The starting design is an antibody Fv, with a heavy chain (HC) and a light chain (LC), aimed at a response regulator from Agriterribacter. Structures and outcomes alike are computed here; no experiment has confirmed any of them. Residues are numbered sequentially along each chain.

Target sequence: MTGKKIFILDDDRDILDSMRMVLEFKGYTIHTSASVENLKHISEKDPDLLLIDLWMSGVDGSDICRQLKNNTQTRHIPVVIISANANIKELSLNCKADGYLSKPFEIDELLSTVQRYTSNT

Starting design, HC then LC: VH: EVQLLESGGGLVQPGGSLRLSCAASGFTSYNTFMSWVRQAPGKGLEWVSAINWDGGKTYYADSVKGRFTISRDNSKNTLYLQMNSLRAEDTAVYYCARLGVKPGEDKELWGRGTLVTVSS VL: QSVLTQPPSVSAAPGQKVTISCSGSSSKSGFYLVSWYQQLPGTAPKLLIYDNYKRESGIPDRFSGSKSGTSATLGITGLQTGDEADYYCGTFDVSGGNQVFGGGTKLTVL

Computed backbone of the complex, before any changes:
């Protein structure tokens, strides 16, 4: 069985490395990017889940989520936004994200969220 | 059924080298985190090394850093452990393993082990 | 050296219950995906419990796992003589990208 593909957009290397390690251990295929430029090719990669950190240098992750959900080629991809922002639930609804993770989160929270949005029987 | 089979163990003098192989059969997917775990005679399990699905990240126990190199060839479904500058304390049965129960799978995988003996 | 502490041995009579403990350090980075293994003499370890409490396929429900903080417990009820083995706990350590094992517990069924 081929592992589910997860694309992570976050410019914090320590967080990227930590999420990558635990998710790869659980059998997911992880692609990471610190730059929004790589989103130009996201429809070609066609991941099973996008994890988008809202706080990135000069970029609003909620705008990225909104763009993905307005594009017919990408709106089918589940998007989970990640943020320490106290208003993350409201931001998630406004950008039409499929879910959210509040920082700081436990490893179990990350794993259960990823499993929820990558489960197809 | 999916199986892992180690080979390449044997007797070697201190300072010598060996290359272990782990062949996977019955896999429909090669994109998994893979590990080497060893067990010295009469002792417990010790993690040795791990490698991610494409080989882009490798990890080593402090006891083997600089001496051992993990690698993989996904076209052959094969995992390798190059062991250099071997010491008596490296004597162990070496297991390759796909640790953890992955989504859509029903079990963790272990090989049967291959014995490495480092003795003068 | 192992950062997971297990008792070196435990024993109980057939039909009884035994528990085996596994304790980690105060760090939480490596104590989230607790696994338990049975190792019969001359064989590779066999996974019993993964992800803290889940039984692998084919493992009878008399084996159970639990976790609280940096402490975990394997429970075995209805002990059988075939349960005599070494038992190991293991966790994934995110900080080092590695698996960490306990020192093992020898179970004797008297």
């Amino acid at each position: 069985m081929t592992g589910k593909k997860i694309f992570i957009l976050d410019d914090d290397r320590d967080i990227l490395d930590s999420m990558r390690m635990v998710l790869e251990f659980k059998g997911y295929t992880i692609h990471t990017s610190a730059s929004v430029e790589n989103l130009k090719h996201i429809s070609e990669k066609d991941p099973d889940l996008l994890l988008i950190d809202l706080w990135m240098s000069g970029v609003d992750g909620s705008d990225i989520c909104r763009q993905l959900k307005n594009n017919t080629q990408t709106r089918h991809i589940p998007v989970v936004i990640i943020s320490a922002n106290a208003n993350i639930k409201e931001l998630s609804l406004n950008c039409k994200a499929d879910g959210y993770l509040s920082k700081p989160f436990e490893i179990d929270e990350l794993l259960s969220t990823v499993q929820r949005y990558t489960s197809n029987t | 059924e999916v199986q892992l089979l180690e080979s390449g163990g044997g007797l070697v003098q201190p300072g010598g080298s060996l290359r272990l192989s782990c062949a996977a059969s019955g896999f429909t997917s090669y994109n998994t985190f893979m590990s080497w775990v060893r067990q010295a005679p009469g002792k417990g399990l010790e993690w040795v090394s791990a490698i991610n699905w494409d080989g882009g990240k490798t990890y080593y126990a402090d006891s083997v850093k600089g001496r051992f190199t993990i690698s993989r060839d996904n076209s052959k479904n094969t995992l390798y452990l190059q062991m250099n500058s071997l010491r008596a304390e490296d004597t162990a049965v070496y297991y390759c393993a796909r640790l953890g129960v992955k989504p859509g799978e029903d079990k963790e995988l272990w090989g049967r082990g291959t014995l490495v003996t480092v003795s003068s | 050296q192992s950062v997971l502490t297990q008792p070196p041995s435990v024993s109980a009579a057939p039909g009884q219950k035994v528990t085996i403990s596994c304790s980690g350090s105060s760090s939480k980075s490596g104590f989230y995906l607790v696994s338990w293994y049975q190792q019969l003499p001359g064989t590779a370890p066999k996974l019993l419990i993964y992800d803290n409490y889940k039984r692998e396929s084919g493992i009878p429900d008399r084996f159970s796992g639990s976790k609280s903080g940096t402490s975990a417990t394997l429970g075995i009820t209805g002990l059988q003589t075939g349960d005599e083995a070494d038992y190991y706990c293991g966790t994934f350590d995110v900080s080092g990208g590695n698996q960490v094992f306990g020192g093992g517990t020898k179970l004797t069924v008297l």

The modelled binder sits over a target helix that includes D17, M21, E24 and F25, and reaches the loop and strand that follow it (G27 to H31) and a second helix around I107 and L111. From HC, F33 packs against E24 and F25, N52 and W53 hydrogen-bond to E24, Y59 covers M21, and L99 meets F25. From LC, L33 rests on F25 and L111, F92 lies against M21, V22 and F25, and D51 forms a salt bridge with K26. The center of the interface is therefore largely nonpolar, with charged target residues around it.

### Variant 1: HC position 33

Evaluated F to G at HC position 33. This binder is predicted to bind far more weakly than the starting design, which remains the current lead.

F33 sits in CDR-H1 and packs on the target's E24 and F25. In the variant, G33 has no reliably placed contact. Glycine has no side chain, so the likely reason is the loss of nonpolar surface against F25.

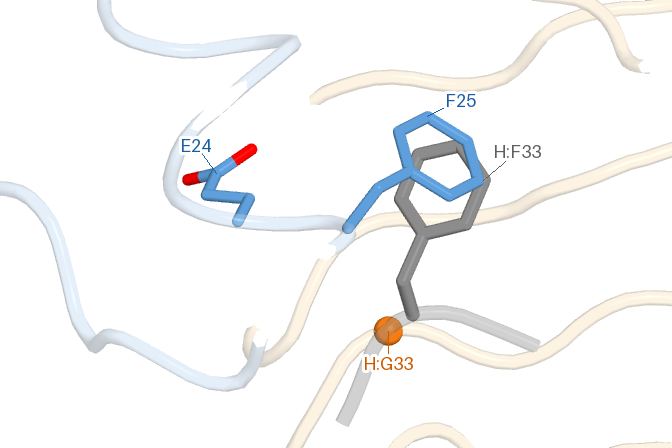
HC F33G beside target residues E24 and F25, with the old side chain in gray, the new one in orange and the target's residues in blue. Dashes in these pictures mark polar contacts in a single prediction; only those that persist from model to model count as bonds in the text.

### Variant 2: HC position 102 and LC position 92

Swapped into the current lead together, K to P at HC position 102 and F to L at LC position 92 are predicted to boost binding to the target by a large margin. Both substitutions are carried forward in a new lead.

In CDR-H3, K102 makes only slight contact with the target's K26, whereas P102 packs on K26 and G27. One plausible benefit is that a positive charge no longer sits near the positive K26. In CDR-L3, L92 keeps the contacts F92 had with M21, V22 and F25, so a smaller nonpolar side chain still serves there. A hydrogen bond from LC Y32 to the target's E106 disappears, evidently without spoiling the result. Because the two changes arrive together, neither can claim the gain.

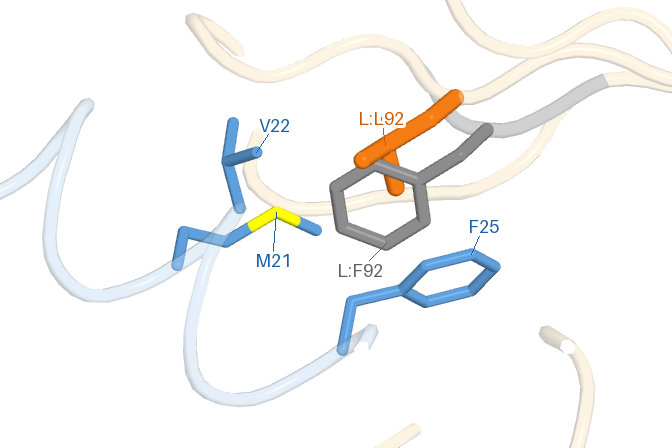
LC F92L beside target residues M21, V22 and F25.

### Variant 3: HC position 103

Bottom line on P to D at HC position 103: much poorer predicted binding. The lead does not change.

P103, next to the new P102 in CDR-H3, packs on the target's M1, K26, Y28 and Q115. D103 holds no steady contact, and the whole pose shifts. HC N31 picks up T2 and P102 picks up Y28, but the hydrogen bond from the backbone of HC V101 to K26 is lost. An acid near K26 might sound attractive, yet no salt bridge appears; the charged side chain probably cannot replace proline's nonpolar packing.

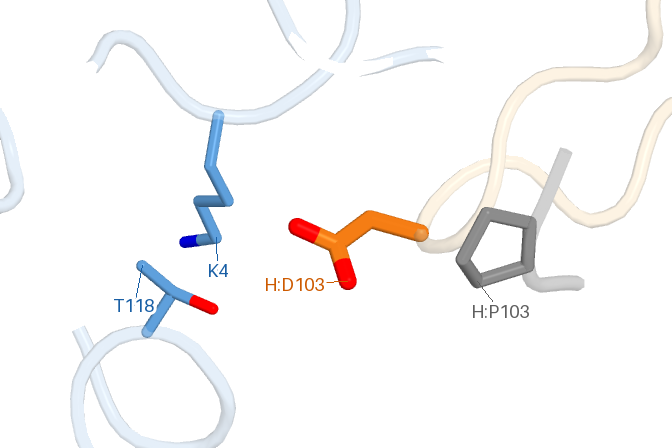
HC P103D with the old binder laid onto the new pose, beside target residues K4 and T118.

### Variant 4: HC position 59 and LC position 92

Evaluated Y to I at HC position 59 with L to D at LC position 92. This binder is predicted to bind far more weakly than the current lead, which stays in place.

Y59, in CDR-H2, packs on the target's M21. L92 covers M21, V22 and F25. Neither replacement settles into a dependable position. Aspartate puts a negative charge where the target offers a mostly nonpolar surface, a likely contributor, but the pairing leaves the share of each substitution unknown.

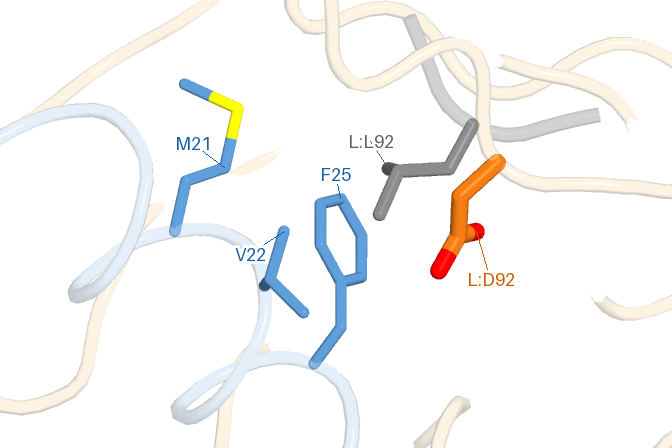
LC L92D beside target residues M21, V22 and F25.

### Variant 5: HC position 53

Swapped into the current lead, the W to N change at HC position 53 is not predicted to alter binding to the target appreciably. The lead is kept.

W53, in CDR-H2, hydrogen-bonds to the target's E24 and packs on E24, T29 and H31. N53 only grazes E24 and T29, and P102 loses its packing on G27. On contacts alone one would expect a penalty, and they do not explain why none appears. A large aromatic footprint is not always worth what it seems to be.

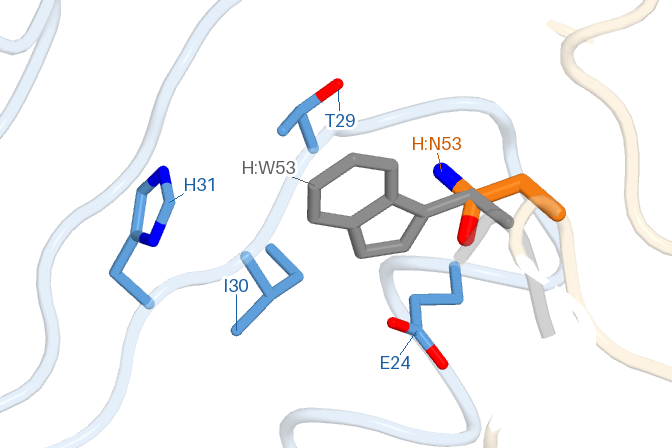
HC W53N beside target residues E24, T29, I30 and H31.

### Variant 6: HC positions 59 and 103

Bottom line on Y to W at HC position 59 with P to K at HC position 103: much poorer predicted binding. Neither substitution is carried forward.

W59 still packs on the target's M21, as Y59 does. K103, by contrast, loses the proline's contacts with M1, K26, Y28 and Q115, and V101's backbone hydrogen bond to K26 goes too. The contact losses center on position 103, though the paired design cannot prove that this is the cause. Lysine carries the opposite charge to the aspartate tried earlier and also loses the packing, which suggests that the problem is replacing a compact nonpolar residue with a charged one, whatever the sign.

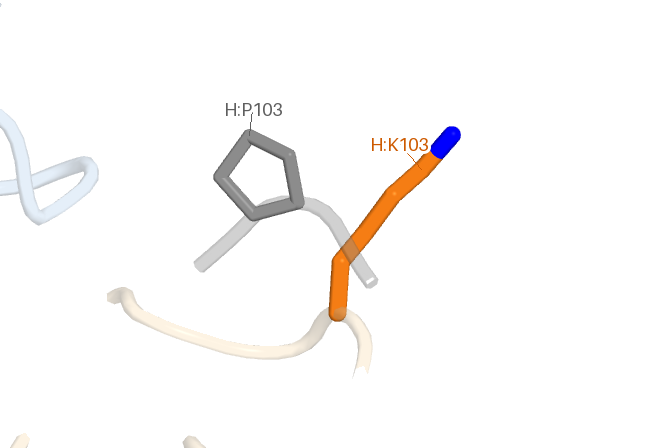
HC P103K with the old binder laid onto the new pose; no target residue is close enough to be drawn.

### Variant 7: LC position 97

Evaluated G to K at LC position 97. This binder is predicted to bind more strongly than the current lead, and it becomes the new lead.

G97, in CDR-L3, makes only slight contact with the target's M21. K97 reaches D17 and S18 as well, though all three contacts are light. A positive side chain near the negative D17 is a reasonable explanation, even though no settled salt bridge is seen. This substitution was made alone, so the predicted gain belongs to it.

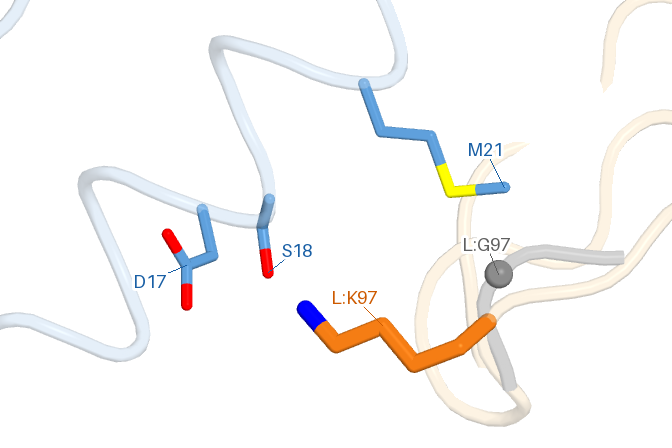
LC G97K beside target residues D17, S18 and M21.

### Variant 8: HC position 103

Swapped into the current lead, the P to D change at HC position 103 is predicted to impair binding to the target. The lead holds.

This is the earlier substitution in a new background, where P103 packs on the target's Y28. D103 again finds no steady contact, V101 again loses its backbone hydrogen bond to K26, and HC F33 loses its packing on M21. The same inference applies: a charged side chain gives up nonpolar contact and gains nothing visible in return.

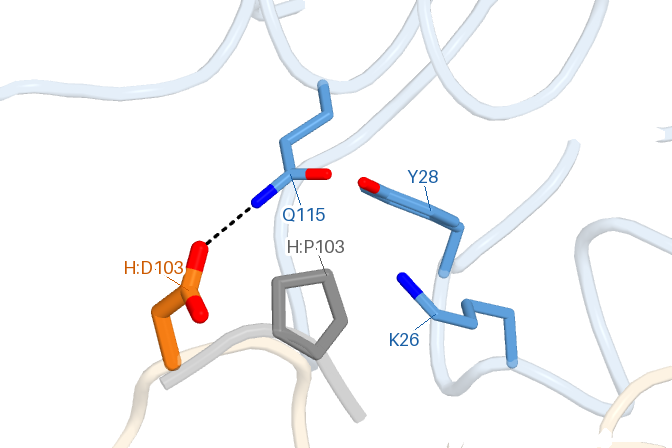
HC P103D beside target residues K26, Y28 and Q115.

### Variant 9: HC position 104

Bottom line on G to D at HC position 104: predicted binding essentially unaffected. The lead continues with G104.

Neither G104 nor D104, both in CDR-H3, has a steady contact with the target. P102 does lose its packing on G27, without a noticeable cost. A residue that does not touch the target often has little direct effect, which fits this result.

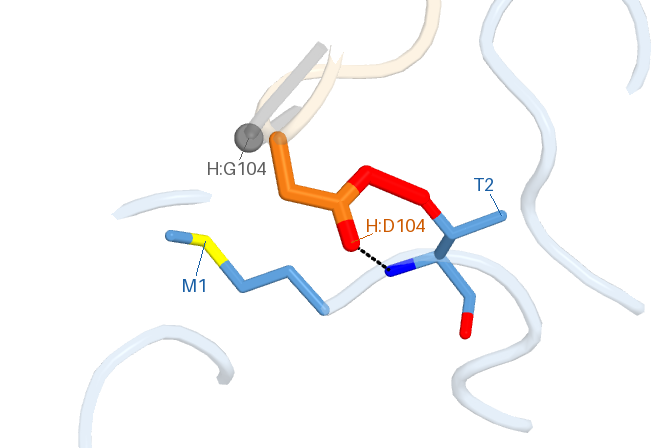
HC G104D beside target residues M1 and T2.

### Variant 10: HC positions 104 and 106

Evaluated G to D at HC position 104 with D to E at HC position 106. This binder is predicted to bind more weakly than the current lead, which is retained.

D104 again makes no steady contact. D106 makes none either, while the longer E106 packs on the target's M1. Since G104D alone is about neutral, suspicion falls on D106E, or on the two acting together. The added contact does not explain the loss, a reminder that more contact is not automatically better.

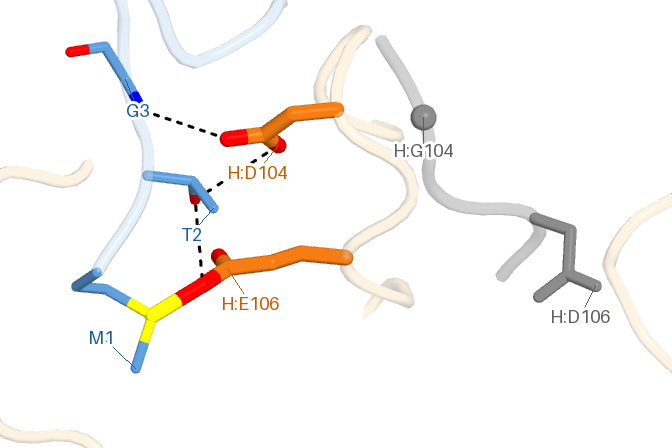
HC G104D and D106E beside target residues M1, T2 and G3.

### Variant 11: HC positions 33 and 104

Swapped into the current lead, F to L at HC position 33 with G to D at HC position 104 is predicted to leave binding to the target about the same. The lead is unchanged.

F33 now packs on the target's M21, E24 and F25; L33 keeps only E24. D104 packs on M1. Elsewhere, W53 loses its hydrogen bond and packing with E24, and L99 loses F25. So many losses with so little effect are not explained by the contacts. Still, leucine, unlike glycine, keeps a nonpolar side chain at position 33, and that may be what matters.

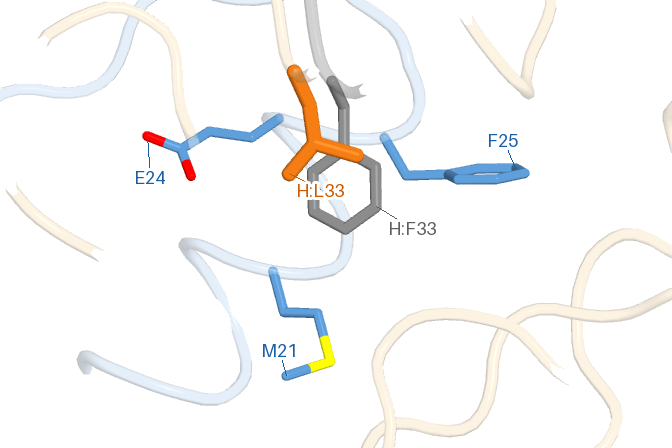
HC F33L beside target residues M21, E24 and F25.

### Variant 12: HC position 53 and LC position 30

Bottom line on W to N at HC position 53 with G to R at LC position 30: predicted binding about unchanged. Neither substitution enters the lead.

N53 once more only brushes the target's E24 and T29 in place of W53's fuller contacts, and P102 loses G27. In CDR-L1, G30 has no steady contact, and R30 comes only lightly against E106. Opposite charges alone seem to add little here without a firm contact.

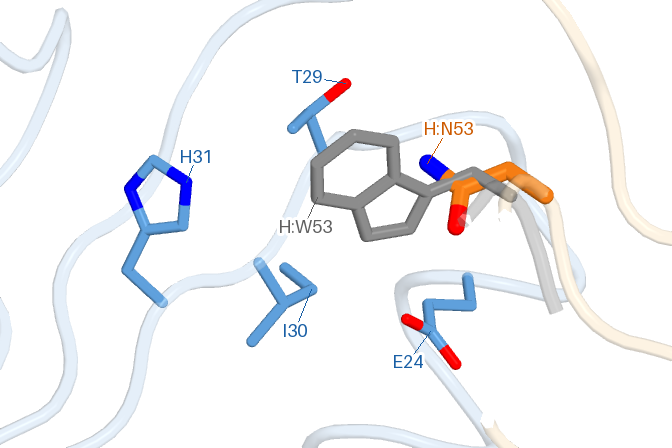
HC W53N beside target residues E24, T29, I30 and H31.

### Variant 13: LC position 33

Evaluated L to Q at LC position 33. This binder is predicted to bind more weakly than the current lead, which remains.

L33, in CDR-L1, packs on the target's F25, K26, I107 and L111. Q33 trades that packing for a hydrogen bond to K26. LC Y32 gains contacts with V22 and L111, while HC F33 loses M21. The likely reason is that a polar side chain suits this nonpolar pocket poorly, and one hydrogen bond does not make up for it.

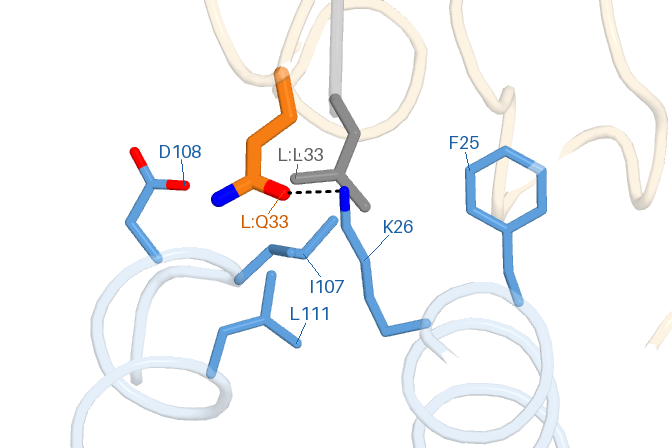
LC L33Q beside target residues F25, K26, I107, D108 and L111.

### Variant 14: HC positions 100 and 105

Swapped into the current lead, G to V at HC position 100 with E to I at HC position 105 is predicted to impair binding to the target severely. The lead stands.

G100, in CDR-H3, barely meets the target's F25, while V100 packs on F25 and K26. Position 105 touches M1 only slightly before and after. LC K97 gains packing on M21, but F33 loses M21, V101 loses its backbone hydrogen bond to K26, and P103 loses Y28. Added bulk at position 100 may disturb its neighbors, though E105I is not ruled out.

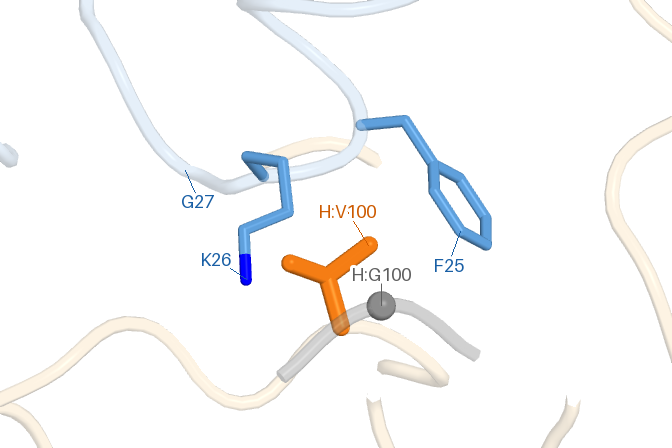
HC G100V beside target residues F25, K26 and G27.

### Variant 15: HC positions 57 and 100

Bottom line on K to S at HC position 57 with G to D at HC position 100: much poorer predicted binding. The lead is not replaced.

K57, in CDR-H2, forms a salt bridge with the target's D17 and packs on R20; S57 merely skims R20. D100 packs on F25 and K26 and gains a salt bridge with K26, yet F33 loses M21 and L99 loses F25. Losing the charge pair with D17 is a plausible cost, but the two substitutions cannot be separated.

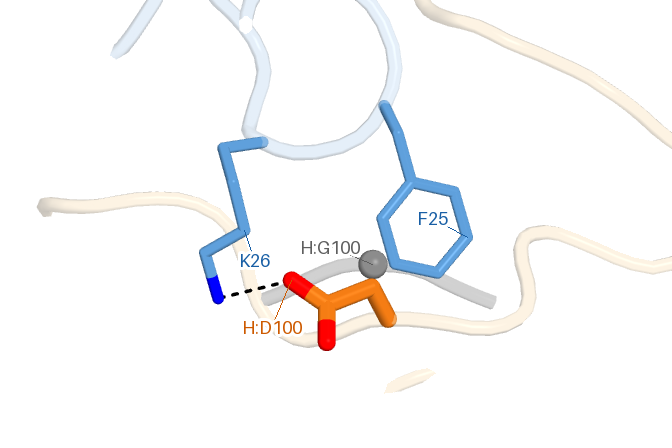
HC G100D beside target residues F25 and K26.

### The final design

The overall best is the lead from variant 7, which carries K102P in HC with F92L and G97K in LC. It is predicted to bind far better than the starting design, and its modelled interface is moderately confident.

Final design, HC then LC: VH: EVQLLESGGGLVQPGGSLRLSCAASGFTSYNTFMSWVRQAPGKGLEWVSAINWDGGKTYYADSVKGRFTISRDNSKNTLYLQMNSLRAEDTAVYYCARLGVPPGEDKELWGRGTLVTVSS VL: QSVLTQPPSVSAAPGQKVTISCSGSSSKSGFYLVSWYQQLPGTAPKLLIYDNYKRESGIPDRFSGSKSGTSATLGITGLQTGDEADYYCGTLDVSGKNQVFGGGTKLTVL

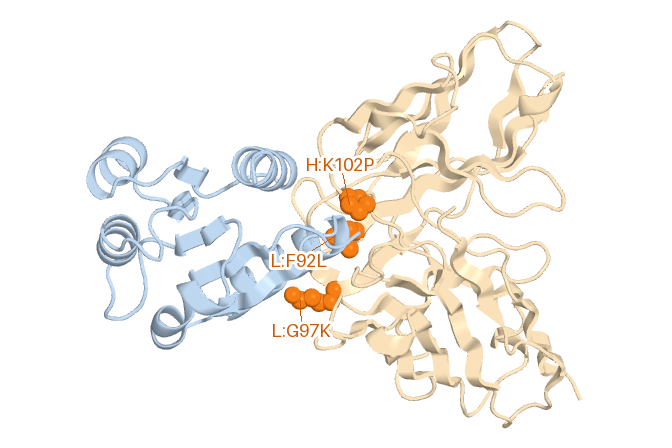
The whole final complex, target in pale blue and binder in pale orange, with the side chains that differ from the start as orange spheres.

### What this target wants from a binder

The predictions favor nonpolar side chains over the target's M21, V22, F25, I107 and L111. At HC 33, phenylalanine serves well, leucine appears tolerable and glycine does not. At LC 33, leucine is preferred to glutamine. At LC 92, leucine belongs to the best design, and aspartate looks unwise, though it was tried only alongside another change.

Around K26 and Y28, they favor proline at HC 103: aspartate fails twice alone, and lysine fails in company. Proline at HC 102 arrives with a large gain that it shares with LC F92L. Glycine at HC 100 seems best left alone, since both replacements fare badly, each with a partner.

Near D17, a positive charge is favored. Lysine at LC 97 helps on its own, and lysine at HC 57 is probably worth keeping. HC 53 and HC 104 appear forgiving.

What to avoid, then, is charge or polarity in place of nonpolar packing, and trusting a new contact, even a salt bridge, when its neighbors lose theirs.